A minibinder for an Rrf2 family regulator

Our target is an Rrf2 family transcriptional regulator from Halodesulfovibrio. Its site is a largely helical surface bordered by loops, including the start of the chain, and a 66-residue minibinder meets it with four strands and a connecting loop.

Target sequence: MRISTTAHNASLLLAHLALQDGNKPVPAATLSDKTGISVKFIEKIIRSLKSAGMVRSVRGVAGGHILCRRPEDVTLAQVLRVIEGGVIAPTPQSDDEIMQPGVVGSWDSVAQALEDTLEKITLADLMQSEASSYSQ

Starting binder: SKKFLVLVGIIVIYRDKDGKEYKYVLSEPKKPDKVRRVEVDLDKYPNHGLPPGTTLIIYIQIKEVN

Co-folded model of the target and the binder:
């Protein structure tokens, strides 16, 4: 399985939500303007993130979407589990990998190592900017 | 200006005892801005099933966006 465009876009949307200091709703139109992602696609991703408890929404004229977790508590592994339905196990690239019993038997360990690596990369890590915590 | 880091690719490499590499690409970047190399400590996975002398490497590929 490959990392989908949806997973990449979900990470970007979460980063933009985190920049708002967590308490101000961000409308889908604003997210669309900042990311270039269509409002329709943004709302689809937001539904998944809401179902996972990462995002909540506020209705009304001043409404929008809010990150429910601290950026340092959101990992790439969590995002992939929400968007892709689980952490991805590598798939053999060719029939020759069937001829390598040790390689076939290692796929669960490779998937676990990938998951462990992605659990160390947080939304805060992806937000390398002149944000107020480090600017000046 | 503000910049974000976006994950654009993950490449997993198995290198056997003879130095032969087997590559698995989860997403293929055209031109990443940054690459983070992680060599997996296989001692943390005692039932990993890989042959002795195998190295497992994960390349995390990142692009900066405005």
């Amino acid at each position: 399985m490959r990392i989908s465009t949806t997973a990449h876009n979900a990470s970007l949307l979460l980063a933009h939500l985190a920049l708002q200091d967590g308490n101000k709703p961000v409308p889908a139109a604003t997210l669309s303007d900042k990311t270039g992602i269509s409002v329709k696609f943004i709302e689809k991703i937001i539904r998944s993130l809401k179902s996972a408890g990462m995002v909540r929404s506020v209705r009304g004229v001043a409404g929008g979407h809010i990150l429910c977790r601290r950026p340092e508590d959101v990992t790439l592994a969590q995002v992939l589990r929400v968007i892709e339905g689980g952490v991805i196990a590598p798939t053999p690239q060719s029939d020759d990998e069937i001829m390598q019993p040790g390689v076939v038997g290692s796929w669960d360990s490779v998937a676990q190592a990938l998951e462990d690596t992605l659990e160390k990369i947080t939304l805060a890590d992806l937000m390398q900017s002149e944000a107020s915590s480090y600017s000046q | 200006s503000k910049k974000f880091l976006v994950l654009v690719g993950i490449i997993v490499i198995y290198r056997d005892k003879d130095g032969k590499e087997y590559k698995y690409v989860l997403s293929e970047p055209k031109k990443p801005d940054k690459v983070r190399r992680v060599e997996v400590d296989l001692d943390k996975y005692p039932n990993h099933g890989l042959p002795p002398g195998t190295t497992l490497i994960i390349y995390i590929q990142i692009k900066e966006v405005n």

Every structure here is modeled, and every verdict on binding is a prediction rather than a measurement. Each binder mutant is built on, and compared with, the best design so far, which we call the reference.

Does changing valine 35 to isoleucine and leucine 50 to phenylalanine favor binding or disfavor it? Neither, by prediction, so the starting design remains the reference. Ile35, on the binder's third strand, only grazes the target's Tyr134. In the loop, Phe50 keeps leucine's contact with target Ser106 and adds Val110, with no evident benefit to the pair.

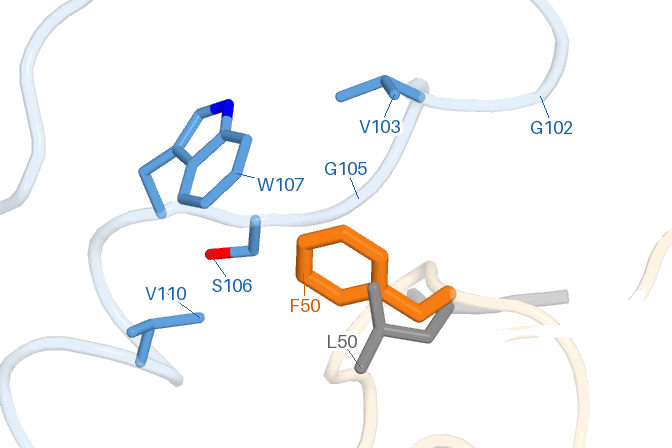
Leucine 50 to phenylalanine, with the old side chain gray, the new one orange, and target residues including Ser106 and Val110 blue. Throughout, dashed lines are the polar contacts of just the one model drawn; the text goes by what most predictions agree on, which may be fewer bonds.

What would you expect from lysine 3 to glutamine with tyrosine 24 to leucine? Probably nothing: predicted binding is about the same. Binder position 3 loses its faint contact with the target's Met127 and Ser129. On the second strand, Leu24 keeps target Pro90 and trades Thr91 for Met99 and Trp107, perhaps an even exchange.

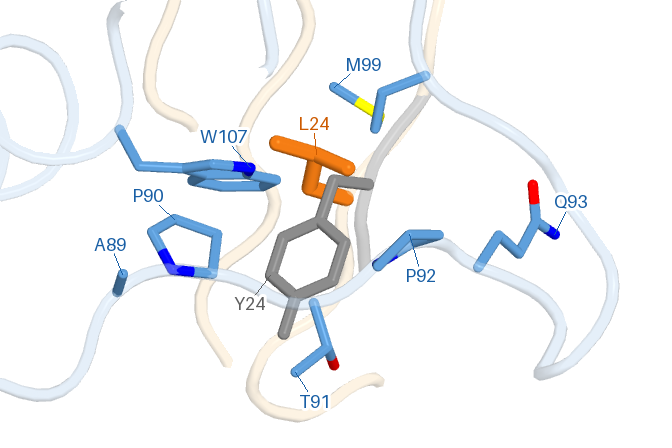
Tyrosine 24 to leucine, with target Pro90, Thr91, Met99 and Trp107.

Can you tell me whether lysine 3 to histidine improves or worsens binding? It worsens predicted binding. The lysine only brushes the target's Met127 and Ser129, and the mutant cannot be placed reliably. Since the glutamine mutant tolerates losing both that contact and the charge, the contacts leave this unexplained.

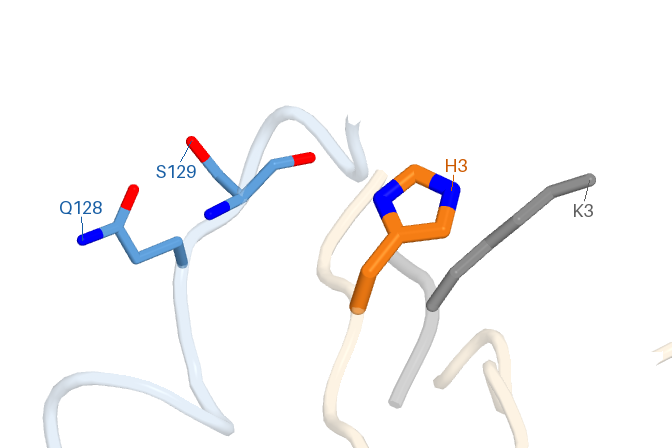
Lysine 3 to histidine, with target Gln128 and Ser129.

Is valine 8 to alanine, with lysine 23 to serine, expected to enhance affinity or reduce it? It is expected to do neither. Either side chain at position 8, on the first strand, just skims the target's His8, and binder position 23 has no lasting contact before or after. There seems little to lose.

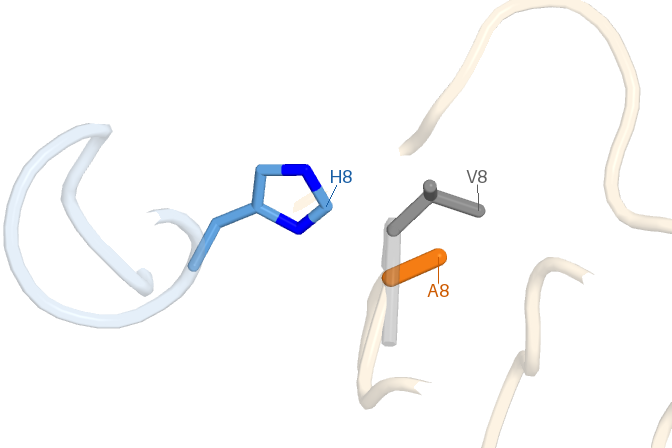
Valine 8 to alanine, with target His8.

A quick check on leucine 7 to serine with leucine 26 to arginine: gain, loss, or wash? A predicted loss. In the reference, binder Leu7 rests against target Leu76 and hydrogen-bonds through its backbone to His8, while binder Leu26 pairs backbones with target Ile3. The mutant's placement is uncertain. Polar side chains may suit these greasy surroundings poorly, but we cannot apportion the blame.

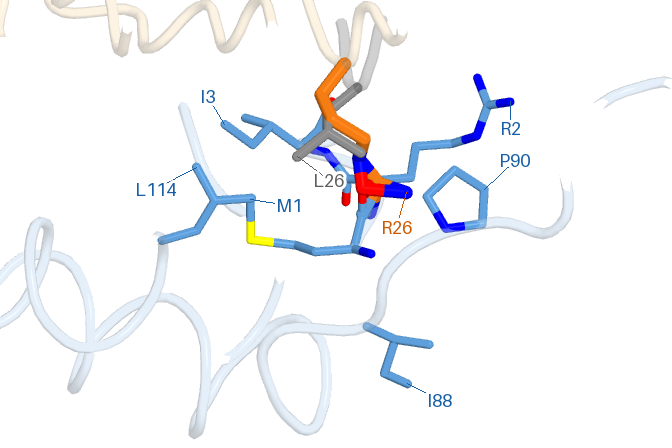
Leucine 26 to arginine, with target Ile3, Ile88, Pro90 and Leu114.

Should the leucine 50 to methionine mutant bind worse than the reference? No, it is predicted to bind about the same. The binder's loop gives up packing against target Ser106 for a glancing contact with Val110, suggesting that leucine contributes little here.

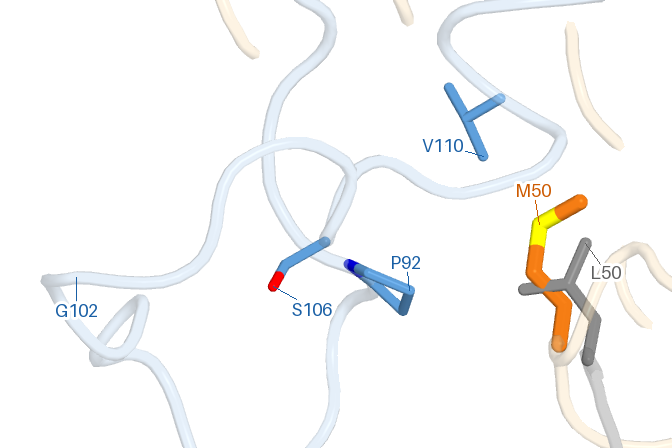
Leucine 50 to methionine, with target Ser106 and Val110.

Does valine 12 to leucine, together with tyrosine 14 to isoleucine, favor binding or disfavor it? It favors predicted binding, and both mutations enter the reference. On the first strand, the longer Leu12 settles against the target's Val110, which valine scarcely reaches, while Ile14 gives up tyrosine's contact with target Val103. Better hydrophobic filling is a plausible reason, though neither mutation is tested alone.

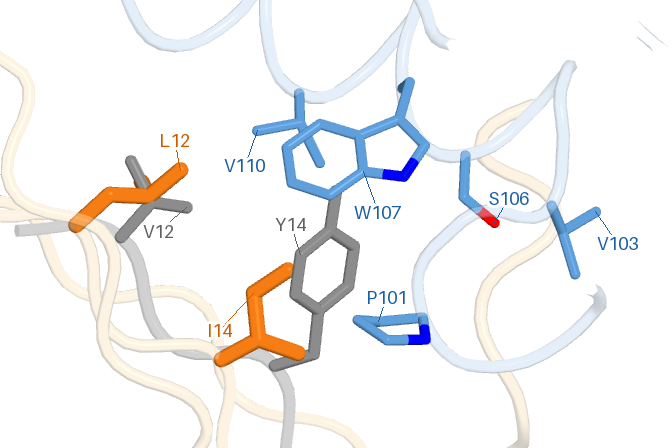
Valine 12 to leucine and tyrosine 14 to isoleucine, with target Val103, Trp107 and Val110.

What would you expect serine 27 to leucine and leucine 50 to phenylalanine to do to binding? Probably strengthen it, the prediction says, and both are carried forward. On the second strand, Leu27 meets the target's Ile3 as serine does, but offers it a nonpolar surface. Phe50 again adds target Val110 to Ser106. Elsewhere, binder Ile10 leaves target Ile3, and binder Asn47 loses a backbone hydrogen bond to target Ser109. The earlier neutral Phe50 mutant points toward Leu27, but its background differs, so the credit stays shared.

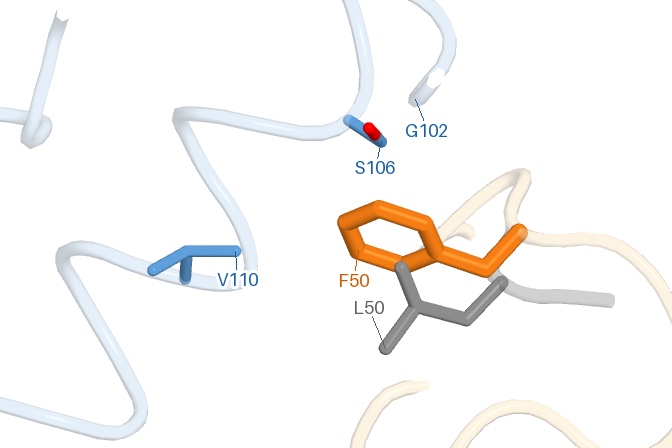
Leucine 50 to phenylalanine, with target Gly102, Ser106 and Val110.

Can you tell me whether isoleucine 62 to phenylalanine improves or worsens binding? It improves predicted binding greatly, and this mutant becomes the reference. On the fourth strand, isoleucine hardly reaches the target's Leu126, whereas phenylalanine packs against Leu76, Ile121 and Leu126 together. The larger ring probably fills a hydrophobic hollow. The gain comes even though binder Leu7 loses target Leu76 and binder Leu12 loses target Val110.

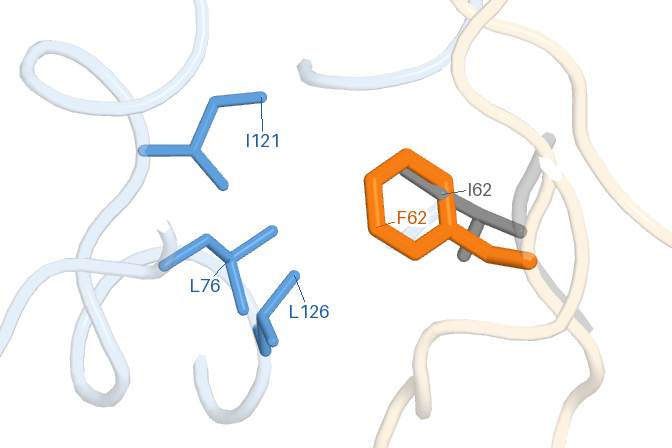
Isoleucine 62 to phenylalanine, with target Leu76, Ile121 and Leu126.

Is tyrosine 22 to leucine, with lysine 34 to arginine, expected to enhance affinity or reduce it? Neither is expected. Binder position 22 shifts its light touch from target Met99 to Asp96 and Ile98. Arg34 keeps a positive charge near target Glu130 and also brushes Ser129. Both positions remain peripheral.

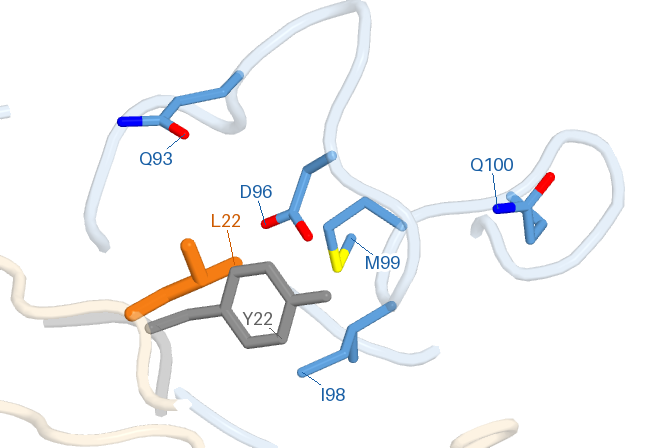
Tyrosine 22 to leucine, with target Asp96, Ile98 and Met99.

Now leucine 5 to arginine with valine 6 to isoleucine: gain, loss, or wash? A computed loss. On the first strand, Arg5 retains the backbone pairing and packing with target Leu126, and Ile6 touches target His8 as well as Leu12. Binder Leu26, however, stops packing against target Ile3. That loss, or placing a charge against a leucine, could be the cost; the pair cannot tell us.

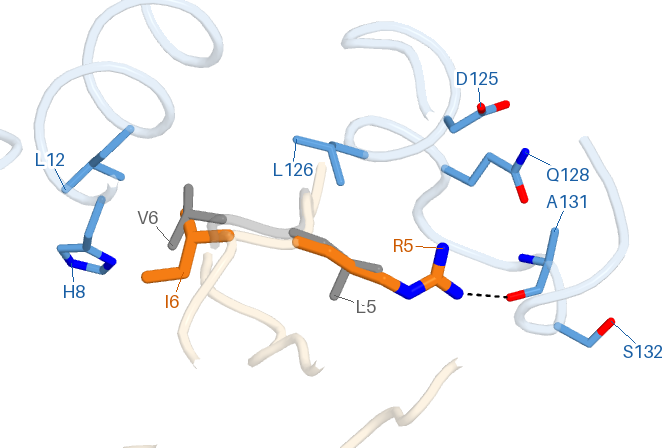
Leucine 5 to arginine and valine 6 to isoleucine, with target His8, Leu12 and Leu126.

Should the leucine 7 to threonine mutant bind worse than the reference? Yes, it is predicted to. The backbone hydrogen bond to target His8 survives, but packing shifts elsewhere: binder Leu26, Arg36 and Leu56 lose it with target Ile3, Ile121 and Val110 respectively, while binder Leu12 and Ile14 gain it with target Val110 and Val103. A smaller, polar residue may seat the strand less well, which would also fit the serine mutant.

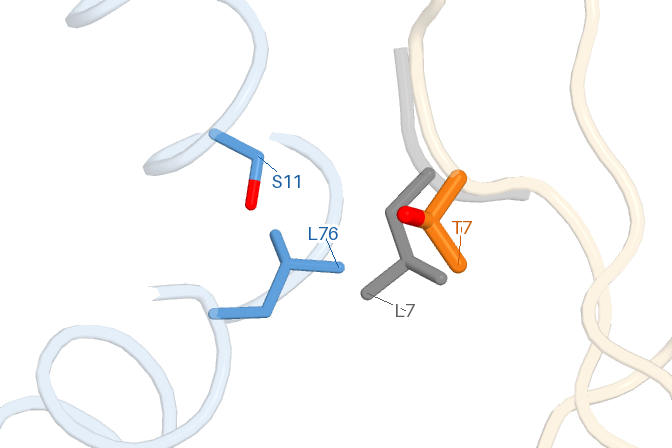
Leucine 7 to threonine, with target Ser11 and Leu76.

Does leucine 26 to methionine, with phenylalanine 50 to arginine, favor binding or disfavor it? Neither, it seems from the prediction. Met26 preserves the backbone bond to target Ile3 and the packing with Ile3 and Pro90, and adds Leu114. Arg50 exchanges target Pro101, Ser106 and Val110 for packing against Val104 and a hydrogen bond to its backbone, while binder His48 loses its bonds to target Ser106. Gains and losses may cancel.

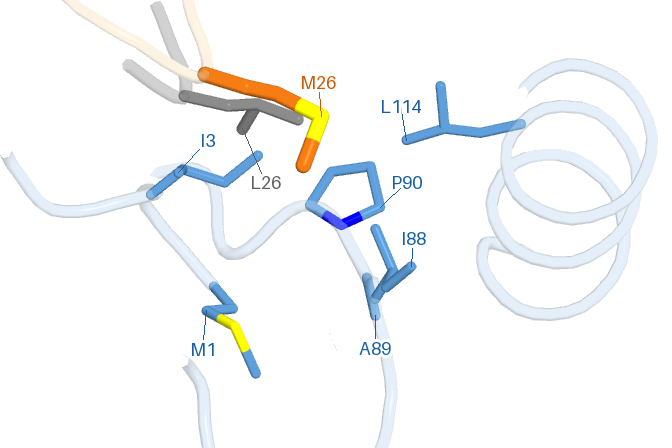
Leucine 26 to methionine, with target Ile3, Pro90 and Leu114.

What would you expect lysine 2 to leucine to do to binding strength? Probably nothing, by prediction. Leu2 makes fuller contact with the target's Leu19 than lysine does, but a hydrophobic contact at the binder's tip may be too exposed to matter.

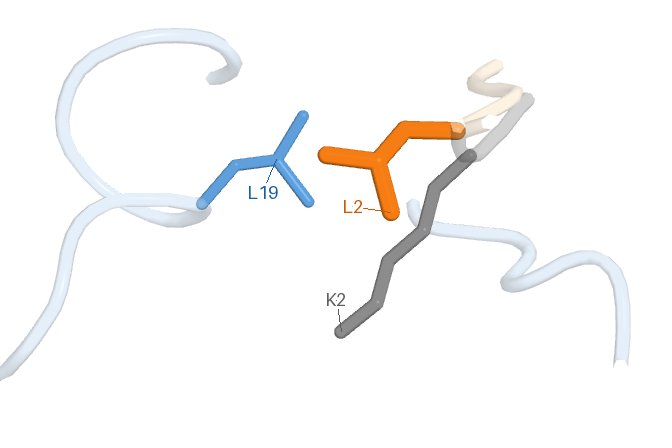
Lysine 2 to leucine, with target Leu19.

Can you tell me whether valine 6 to tyrosine, with isoleucine 10 to valine, improves or worsens binding? Neither; the prediction looks neutral. Tyr6 keeps target Leu12 and adds His8, while Val10 trades target Leu118 for Ile3. The first strand apparently accommodates this redistribution of bulk.

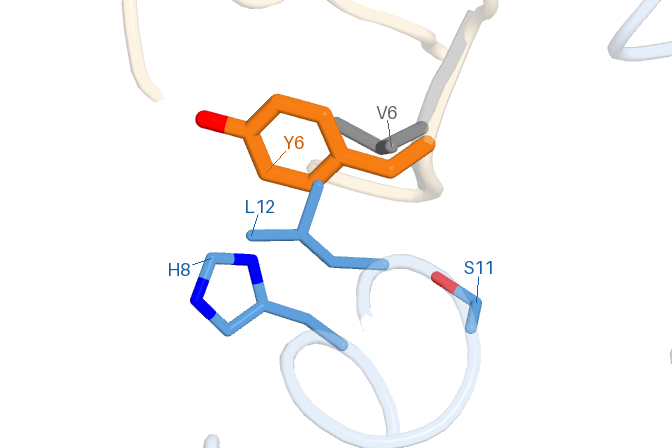
Valine 6 to tyrosine, with target His8, Ser11 and Leu12.

Is isoleucine 14 to phenylalanine, with lysine 34 to tyrosine, expected to enhance affinity or reduce it? It is expected to leave it much the same. In the current reference, binder Ile14 lies against target Trp107; Phe14 keeps that and adds Val110. Tyr34 packs against target Tyr134 instead of grazing Glu130. The contacts do not explain why the added packing earns nothing.

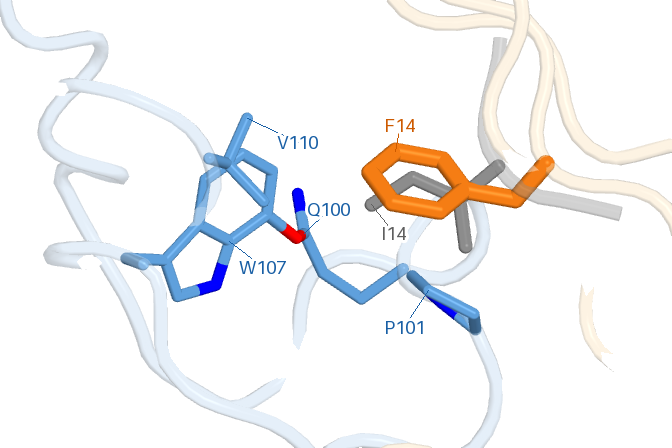
Isoleucine 14 to phenylalanine, with target Trp107 and Val110.

A quick check on valine 40 to tyrosine: gain, loss, or wash? A predicted wash. This loop residue still packs against target Ala113 and now hydrogen-bonds to the backbones of Ala113 and Thr117 and to the Thr117 side chain. Such bonds replace bonds to water, so their net value may be small.

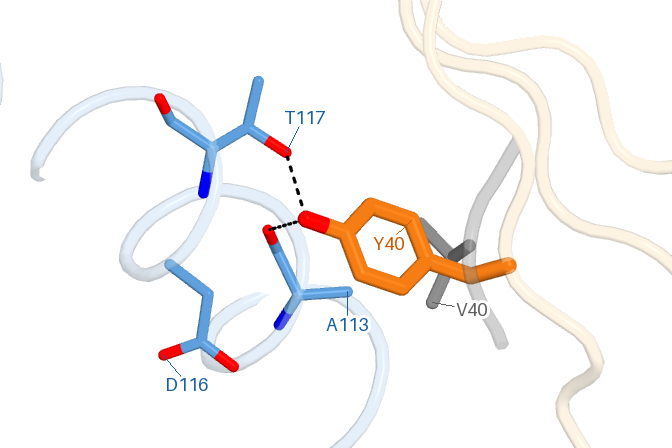
Valine 40 to tyrosine, with target Ala113, Asp116 and Thr117.

Should the lysine 20 to arginine mutant bind worse than the reference? No, its predicted binding is about the same. This second-strand position keeps its charge and makes no consistent contact with the target in either form.

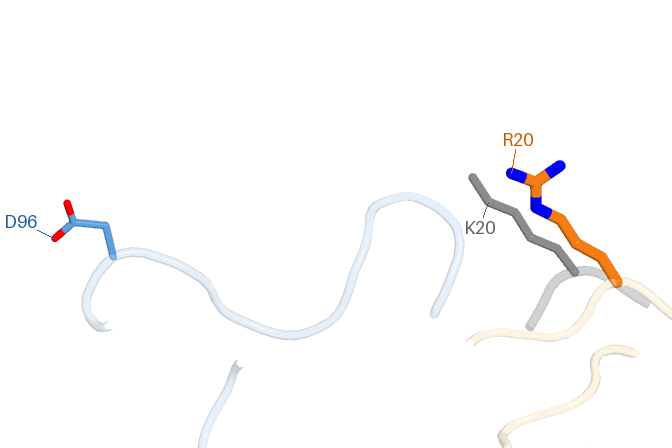
Lysine 20 to arginine, with target Asp96.

The best design overall therefore carries valine 12 to leucine, tyrosine 14 to isoleucine, serine 27 to leucine, leucine 50 to phenylalanine and isoleucine 62 to phenylalanine. It is predicted to bind far better than the start, and its interface is modeled with confidence.

Final binder: SKKFLVLVGIILIIRDKDGKEYKYVLLEPKKPDKVRRVEVDLDKYPNHGFPPGTTLIIYIQFKEVN

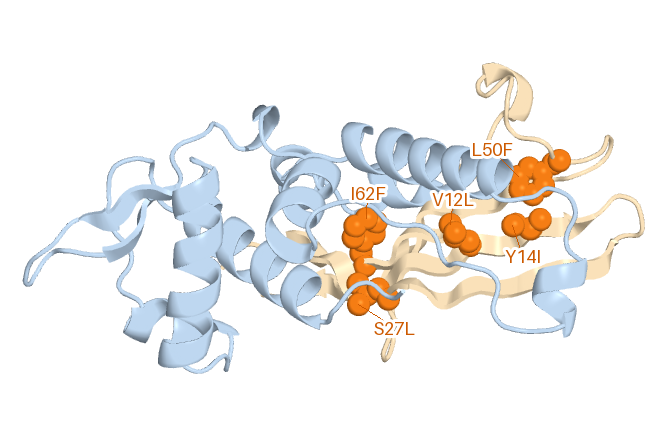
The final complex, with the target pale blue, the binder pale orange, and side chains that differ from the start as orange spheres.

What, then, does this target want? The predictions favor a broad hydrophobic face held by backbone hydrogen bonds, from binder Leu5, Leu7 and Leu26 to target Leu126, His8 and Ile3 respectively. The clearest preference is for phenylalanine at binder position 62, against target Leu76, Ile121 and Leu126. Nonpolar side chains are also favored as pairs: binder Leu12 and Ile14, which end up against target Pro90 and Trp107, and binder Leu27 and Phe50, against target Ile3 and the surface around Ser106, although position 50 appears tolerant.

Binder Phe4 covers the target helix from Leu12 to Leu19, binder Leu56, Ile58 and Ile60 follow the target from Val110 to Ile121, and binder Tyr45 hydrogen-bonds to target Asp116, though no mutant tests these positions.

The predictions disfavor small polar residues at binder position 7 and histidine at 3. They also caution against arginine at 5 or 26, each seen only alongside another mutation. Extra contacts around the edges generally change little, so what they favor most is filling the hydrophobic interior of the interface while keeping the hydrogen-bonded strands in place.